# Interface replacements in a minibinder against Phd_YefM

Target, Phd_YefM from Pasteurellaceae (possibly a single domain): MTAITIPQFEEVTSKQFQSEFGRIVDIVKGKTPVAITQYGRPTMVLFPYDQAVEARRLLAKQRLLEMLAERDKNPPAALAEITLEELDKMIDEERNAL

Starting minibinder, 77 residues: MTLKEQFDAAIKAAAEGDESPEELAKAFAKAVLGLSPEERKEGLKDPEVRIPLRVVFRASYTPEEQKLFYEFLGIPQ

The site is mostly helical. One target stretch offers nonpolar Leu64, Met67 and Leu68 among charged Arg56, Arg57, Lys61, Arg71 and Asp72. Another runs from Leu79 through Ile82, Leu87, Met90 and Ile91 to Glu94, Arg95 and Leu98. The binder meets them chiefly with helices 2, 4 and 5.

All structures here are predicted, and every binding outcome is inferred from them rather than measured. Each mutant is made from and compared with the template, the best design so far.

## 1. L68A

In our computational screen, L68A is predicted to weaken binding greatly. Binder Leu68, in helix 5, rests against target Ala60, Arg63 and Leu64, and the mutant cannot be placed reliably. Alanine is probably too short to fill that space.

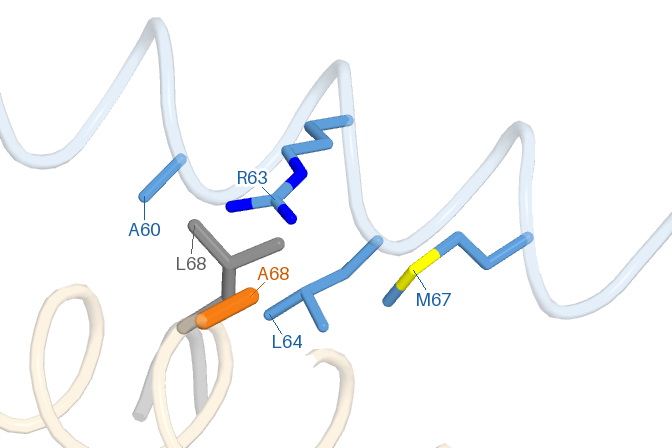
L68A, with the old side chain gray, the new one orange, and target Ala60, Arg63, Leu64 and Met67 blue. Only one of the repeated predictions is pictured each time, with dashes for its possible hydrogen bonds; the discussion ignores those that don't recur across predictions.

## 2. R58Y/F69L/F72S

R58Y/F69L/F72S, when placed in the template, shifts predicted binding very unfavorably. Binder Arg58 pairs with target Glu94, while binder Phe69 and Phe72 cover target Leu64, Met67 and Lys61. No convincing complex emerges. Losing the charge, the rings or both could be responsible.

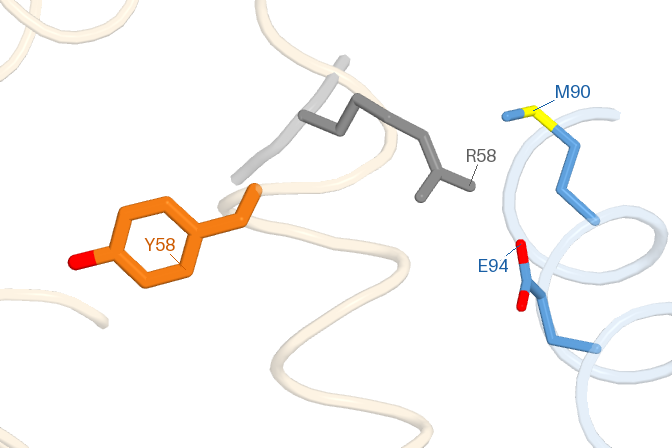
R58Y laid onto the template's pose, beside target Met90 and Glu94.

## 3. P21L/R40Y/Y61Q/F72Q

Status of P21L/R40Y/Y61Q/F72Q: predicted affinity falls far below the template's. Polar glutamines replace the binder rings that lie against target Met67, Arg71 and Lys61, plausibly costing packing. With the pose uncertain, the effects of replacing binder Pro21, by target Leu79, and binder Arg40, by target Arg57, remain unclear.

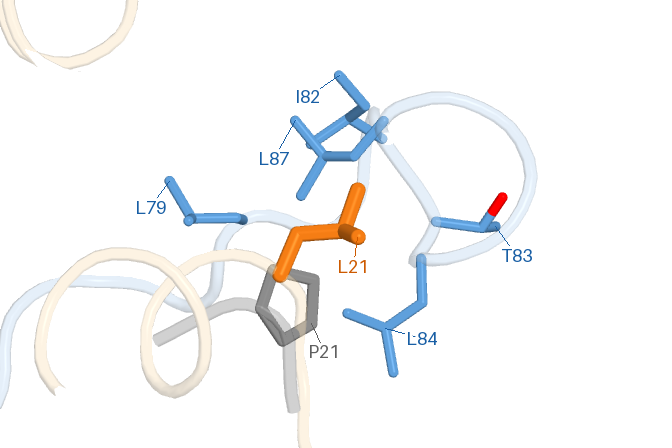
P21L laid onto the template's pose, near target Leu79, Thr83, Leu84 and Leu87.

## 4. L33V/L68K/E71D

The screen predicts much weaker binding for L33V/L68K/E71D. Binder Leu33 and Leu68 both touch target Leu64, and binder Glu71 pairs with target Arg56. The mutant has no dependable pose. Lysine may bring charge into a nonpolar contact, although the shorter valine and aspartate could also contribute.

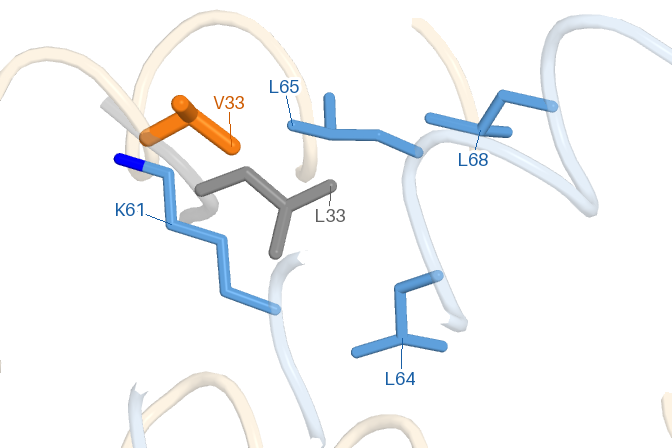
L33V laid onto the template's pose, near target Lys61, Leu64, Leu65 and Leu68.

## 5. L33F/R58M/E71R

In the template, L33F/R58M/E71R shifts modelled binding sharply for the worse. It removes the binder's salt bridges to target Glu94 and Arg56 and enlarges the side chain facing target Leu64 and Leu65. Lost pairing, repulsion from target Arg56 and crowding are all possible, but no reliable structure distinguishes them.

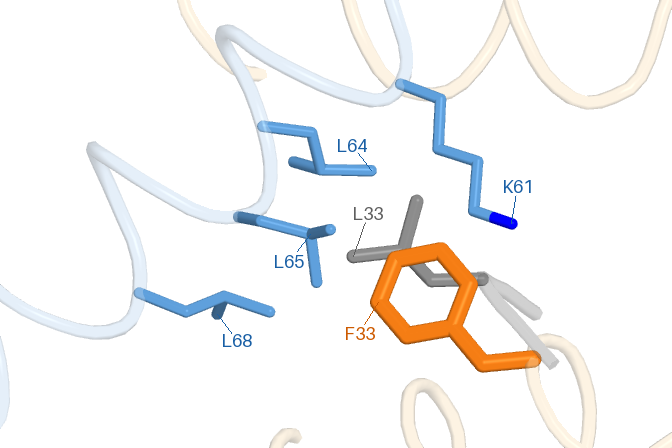
L33F beside target Lys61, Leu64, Leu65 and Leu68.

## 6. E22K/E48N/E71Q

Status of E22K/E48N/E71Q: computed affinity is diminished. Binder Glu22, Glu48 and Glu71 pair with target Arg71, Arg95 and Arg56, respectively. Reversing or removing these charges may suit the arginines less well, though the mutant's placement is too uncertain to tell.

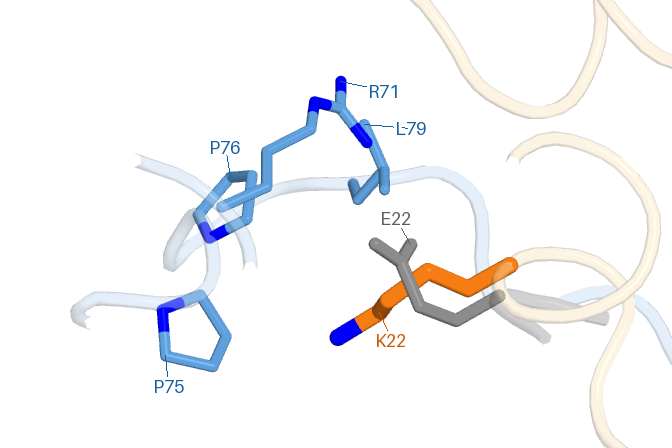
E22K near target Arg71, Pro76 and Leu79.

## 7. K26A/A59G/E64Y

K26A/A59G/E64Y is predicted in the screen to weaken binding. Binder Lys26 pairs with target Asp72, binder Ala59 grazes target Leu79, Ile82 and Leu87, and binder Glu64 has no regular partner. The new contacts are unresolved. The lost salt bridge may matter, or glycine may loosen helix 4.

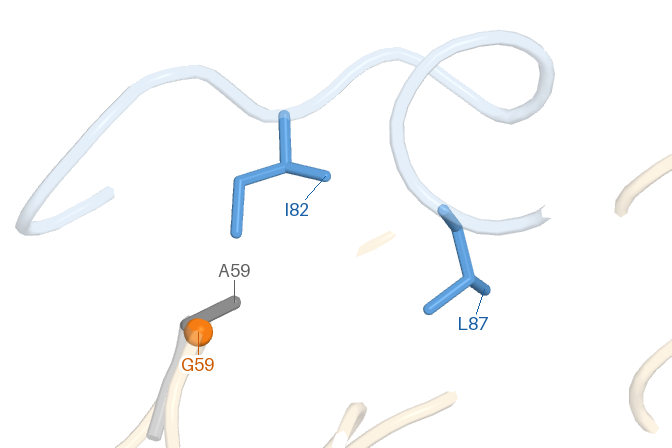
A59G facing target Ile82 and Leu87.

## 8. E22V/L24W/F69H

Placing E22V/L24W/F69H in the template moves predicted binding steeply downward. Valine cannot keep the salt bridge to target Arg71, tryptophan adds bulk where binder Leu24 meets target Leu84, and histidine offers target Leu64 and Met67 a more polar ring. Without a trustworthy pose, each remains a possible cause.

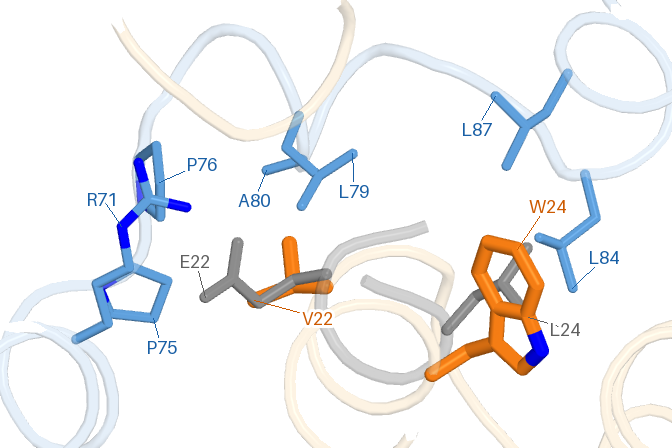
E22V/L24W near target Arg71, Pro76, Leu79, Leu84 and Leu87.

## 9. P21N

Status of P21N: predicted affinity is roughly retained. Binder Pro21, in helix 2, touches target Leu79, Thr83, Leu84 and Leu87, of which asparagine keeps only Leu79. Binder Leu24 also leaves target Leu84, while binder Ile51 gains target Ile91. The contacts around target Leu84 thus seem dispensable. The replacement is not carried forward.

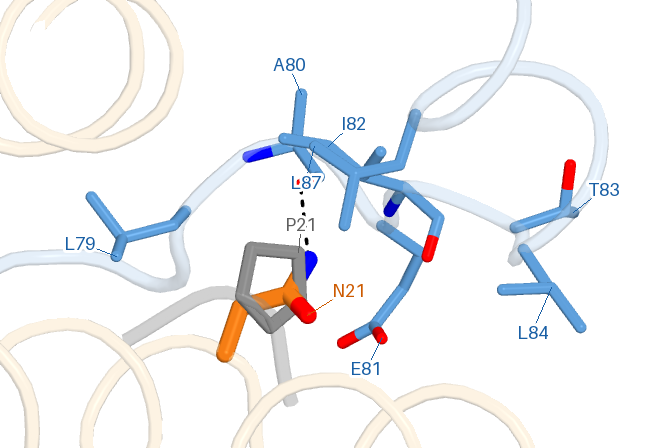
P21N beside target Leu79, Thr83, Leu84 and Leu87.

## 10. E22D/R54M/E64R

Our screen predicts that E22D/R54M/E64R weakens binding severely. Binder Arg54 loses the charge that pairs with target Glu94, the acid facing target Arg71 shortens, and binder position 64, which lacks a steady contact, reverses charge. No clear complex forms, so the lost salt bridge is only one candidate explanation.

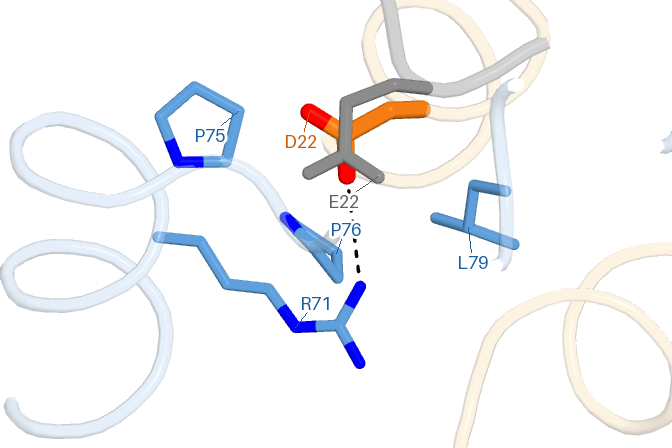
E22D near target Arg71, Pro76 and Leu79.

## 11. I51R

I51R, when placed in the template, shifts computed binding unfavorably. Binder Ile51, in helix 4, lies against target Glu94, Arg95 and Leu98. Arginine loses the Arg95 contact but keeps the others, and binder Leu24 gains target Leu87. A compact nonpolar side chain probably suits this spot better than a positive charge beside target Arg95.

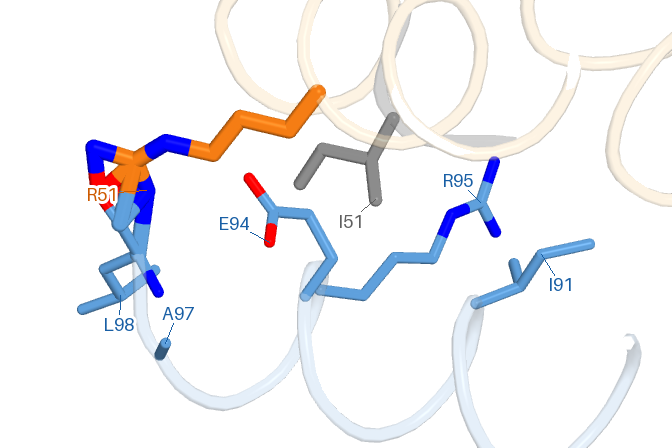
I51R among target Ile91, Glu94, Arg95 and Leu98.

## 12. A59I

Status of A59I: predicted affinity improves over the template. Where binder Ala59 only brushes the surface, isoleucine reaches from helix 4 to target Ile82 and Met90, probably filling spare hydrophobic space. Elsewhere, binder Ala15 takes over from Pro21 and Leu24 against target Leu84, binder Ile51 gains target Ile91, and binder Leu33 stops packing against target Lys61. This mutant becomes the template.

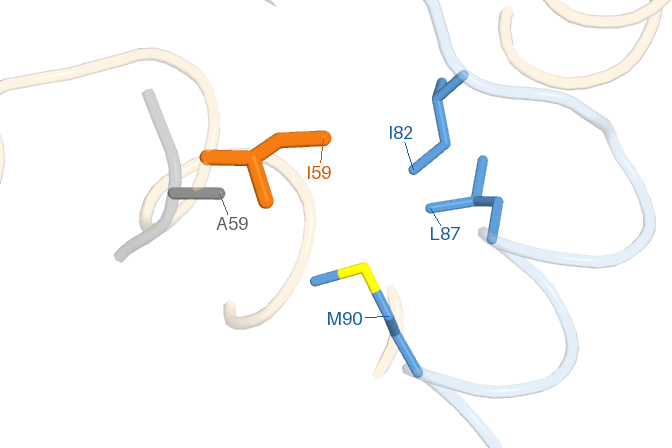
A59I facing target Ile82, Leu87 and Met90.

## 13. R40K/E48Y/I59Q/F72Y

In the screen, R40K/E48Y/I59Q/F72Y is predicted to weaken binding greatly. Binder Tyr48 touches target Arg95 without the former salt bridge, and binder Gln59 sets a polar amide against target Ile82 and Met90. These changes may outweigh the apparent benefits at target Arg57, which gains a hydrogen bond from binder Tyr72 and escapes the like charge at binder position 40.

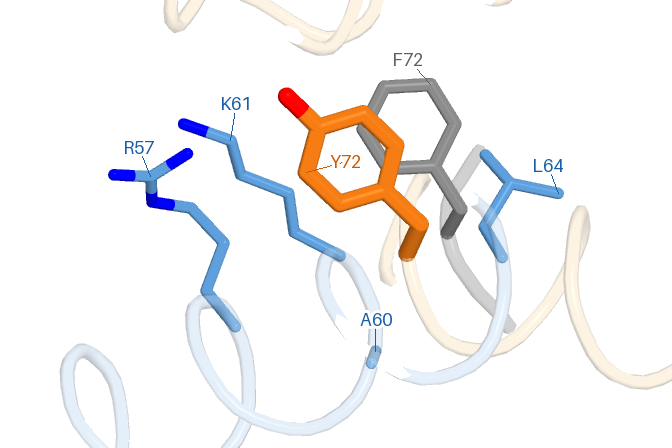
F72Y beside target Arg57, Ala60, Lys61 and Leu64.

## 14. L68A/F69I/E71P

Introduced into the template, L68A/F69I/E71P shifts expected binding very unfavorably. Binder Leu68 and Phe69 hold helix 5 against target Arg63, Leu64 and Met67, and the mutant finds no reliable placement. L68A was already damaging alone, and proline at the lightly engaged position 71 may also distort the helix.

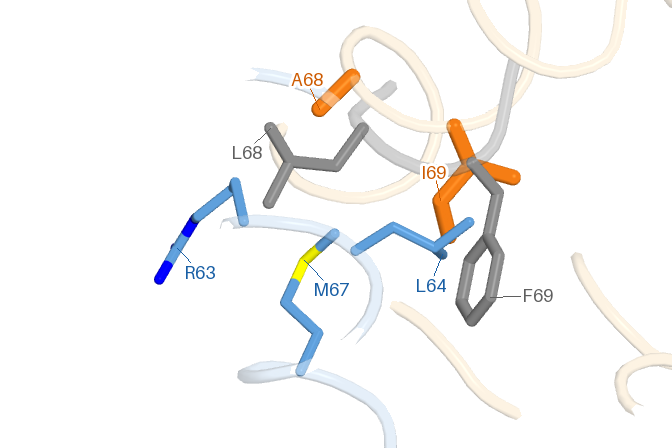
L68A/F69I beside target Arg63, Leu64 and Met67.

## 15. E22A/P52K/V55A/G74Q

Status of E22A/P52K/V55A/G74Q: modelled affinity is improved. Binder Ala22 trades target Pro76 and the salt bridge with Arg71 for Leu79. Binder Lys52 leaves target Ile91, binder Ala55 keeps target Met90 and Ile91 but not Glu94, and binder Gln74 reaches target Arg57 from a loop. This mix of gains and losses does not clearly explain the result. All four replacements enter the template.

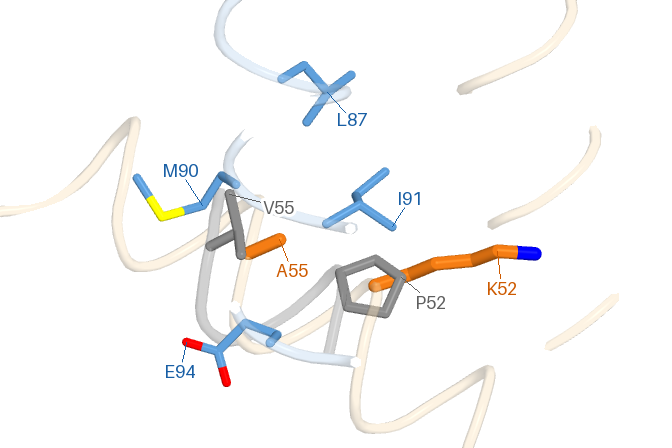
P52K/V55A near target Leu87, Met90, Ile91 and Glu94.

## 16. R54Q/A55K/Y61A

The screen predicts far weaker binding for R54Q/A55K/Y61A. Binder Arg54 lies against target Glu94, binder Ala55 against target Met90 and Ile91, and binder Tyr61 against target Met67 and Arg71. The mutant's pose is unresolved. Lysine may fit the nonpolar patch poorly, and the missing ring or arginine could add to the cost.

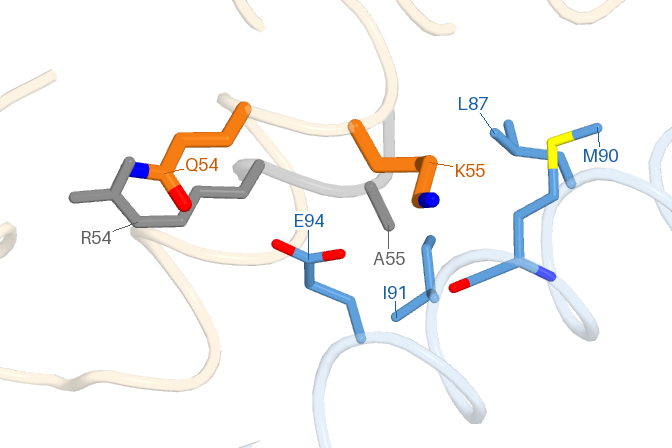
R54Q/A55K near target Met90, Ile91 and Glu94.

## 17. P21I/I51V/E71W

P21I/I51V/E71W, when placed in the template, shifts predicted binding favorably. Binder Ile21 keeps target Ile82 but not Leu84, binder Val51 preserves isoleucine's contacts, and binder Trp71 lies against target Arg56 in place of a salt bridge. Binder Leu33, Ile59 and Leu68 gain target Leu64, Leu87 and Ala60, respectively, though some other contacts lapse. Better overall packing may be the reason, but no replacement is isolated. All three are carried forward.

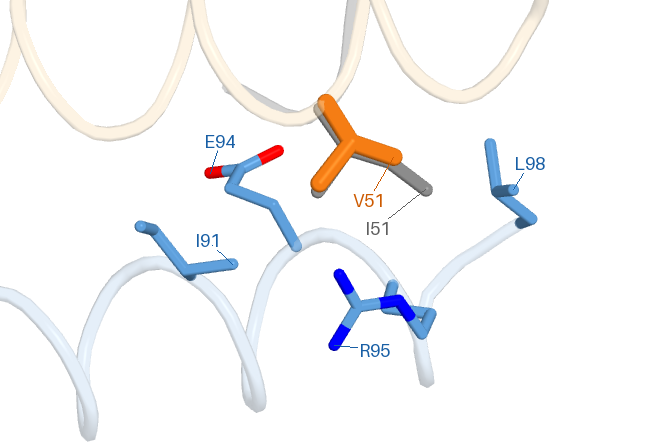
I51V among target Ile91, Glu94, Arg95 and Leu98.

## 18. K26M/L33F/R58I

Status of K26M/L33F/R58I: computed affinity is greatly diminished. Binder Met26 touches target Leu68 and Arg71, binder Phe33 spreads over target Leu64, Leu65 and Leu68, and binder Ile58 meets target Met90 and Glu94. However, the salt bridges to target Asp72, Glu93 and Glu94 disappear. The added nonpolar contact apparently cannot replace them, or the larger ring fits poorly.

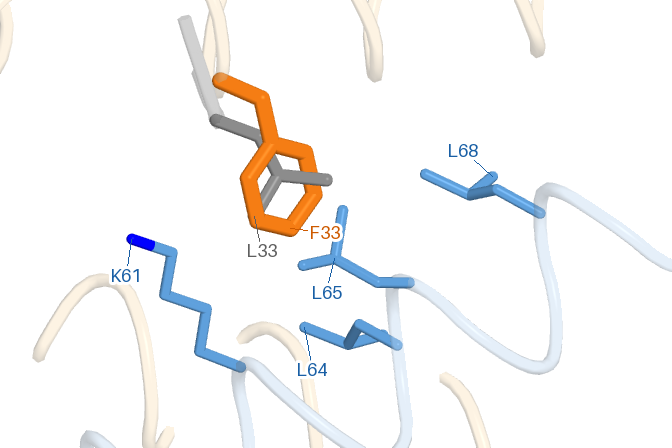
L33F beside target Lys61, Leu64, Leu65 and Leu68.

## The final design

The best design is mutant 17, which carries P21I/E22A/I51V/P52K/V55A/A59I/E71W/G74Q. It is predicted to bind far better than the start, with a confidently modelled interface.

Final sequence: MTLKEQFDAAIKAAAEGDESIAELAKAFAKAVLGLSPEERKEGLKDPEVRVKLRAVFRISYTPEEQKLFYWFLQIPQ

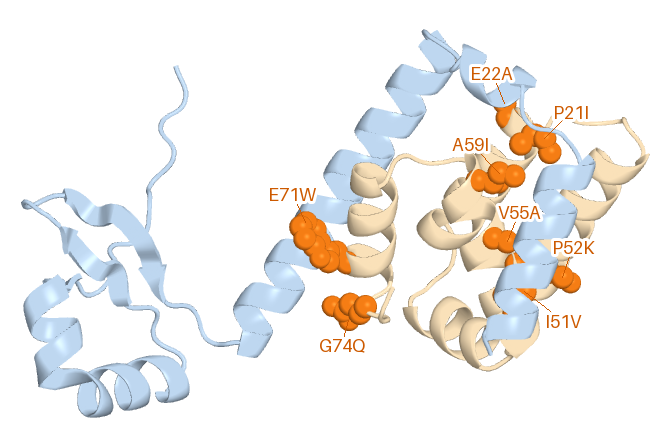
The final complex, with the target pale blue, the binder pale orange, and side chains that differ from the start as orange spheres.

## What this target wants

The predictions favor a nonpolar face on binder helix 4: isoleucine at 59 against target Ile82, Leu87 and Met90, alanine or valine at 55, and valine or isoleucine at 51. On helix 5 they favor leucine at 68, against target Ala60, Arg63 and Leu64. Evidence is most direct for positions 51, 59 and 68, each tested alone.

Combined mutants suggest keeping binder Leu33, Tyr61, Phe69 and Phe72 around target Leu64 and Met67. They also favor charged partners: binder Lys26 for target Asp72, binder Glu48 for target Arg95, and binder Arg54 and Arg58 around target Glu94. Binder positions 21, 22 and 71 appear more adaptable, and the salt bridges from the latter two can be given up.

The predictions argue against shrinking binder Leu68 or placing arginine at 51. Less directly, they disfavor lysine at 55, glycine or glutamine at 59, removing the aromatic rings, and trading the charges at 26 and 58 for nonpolar contact.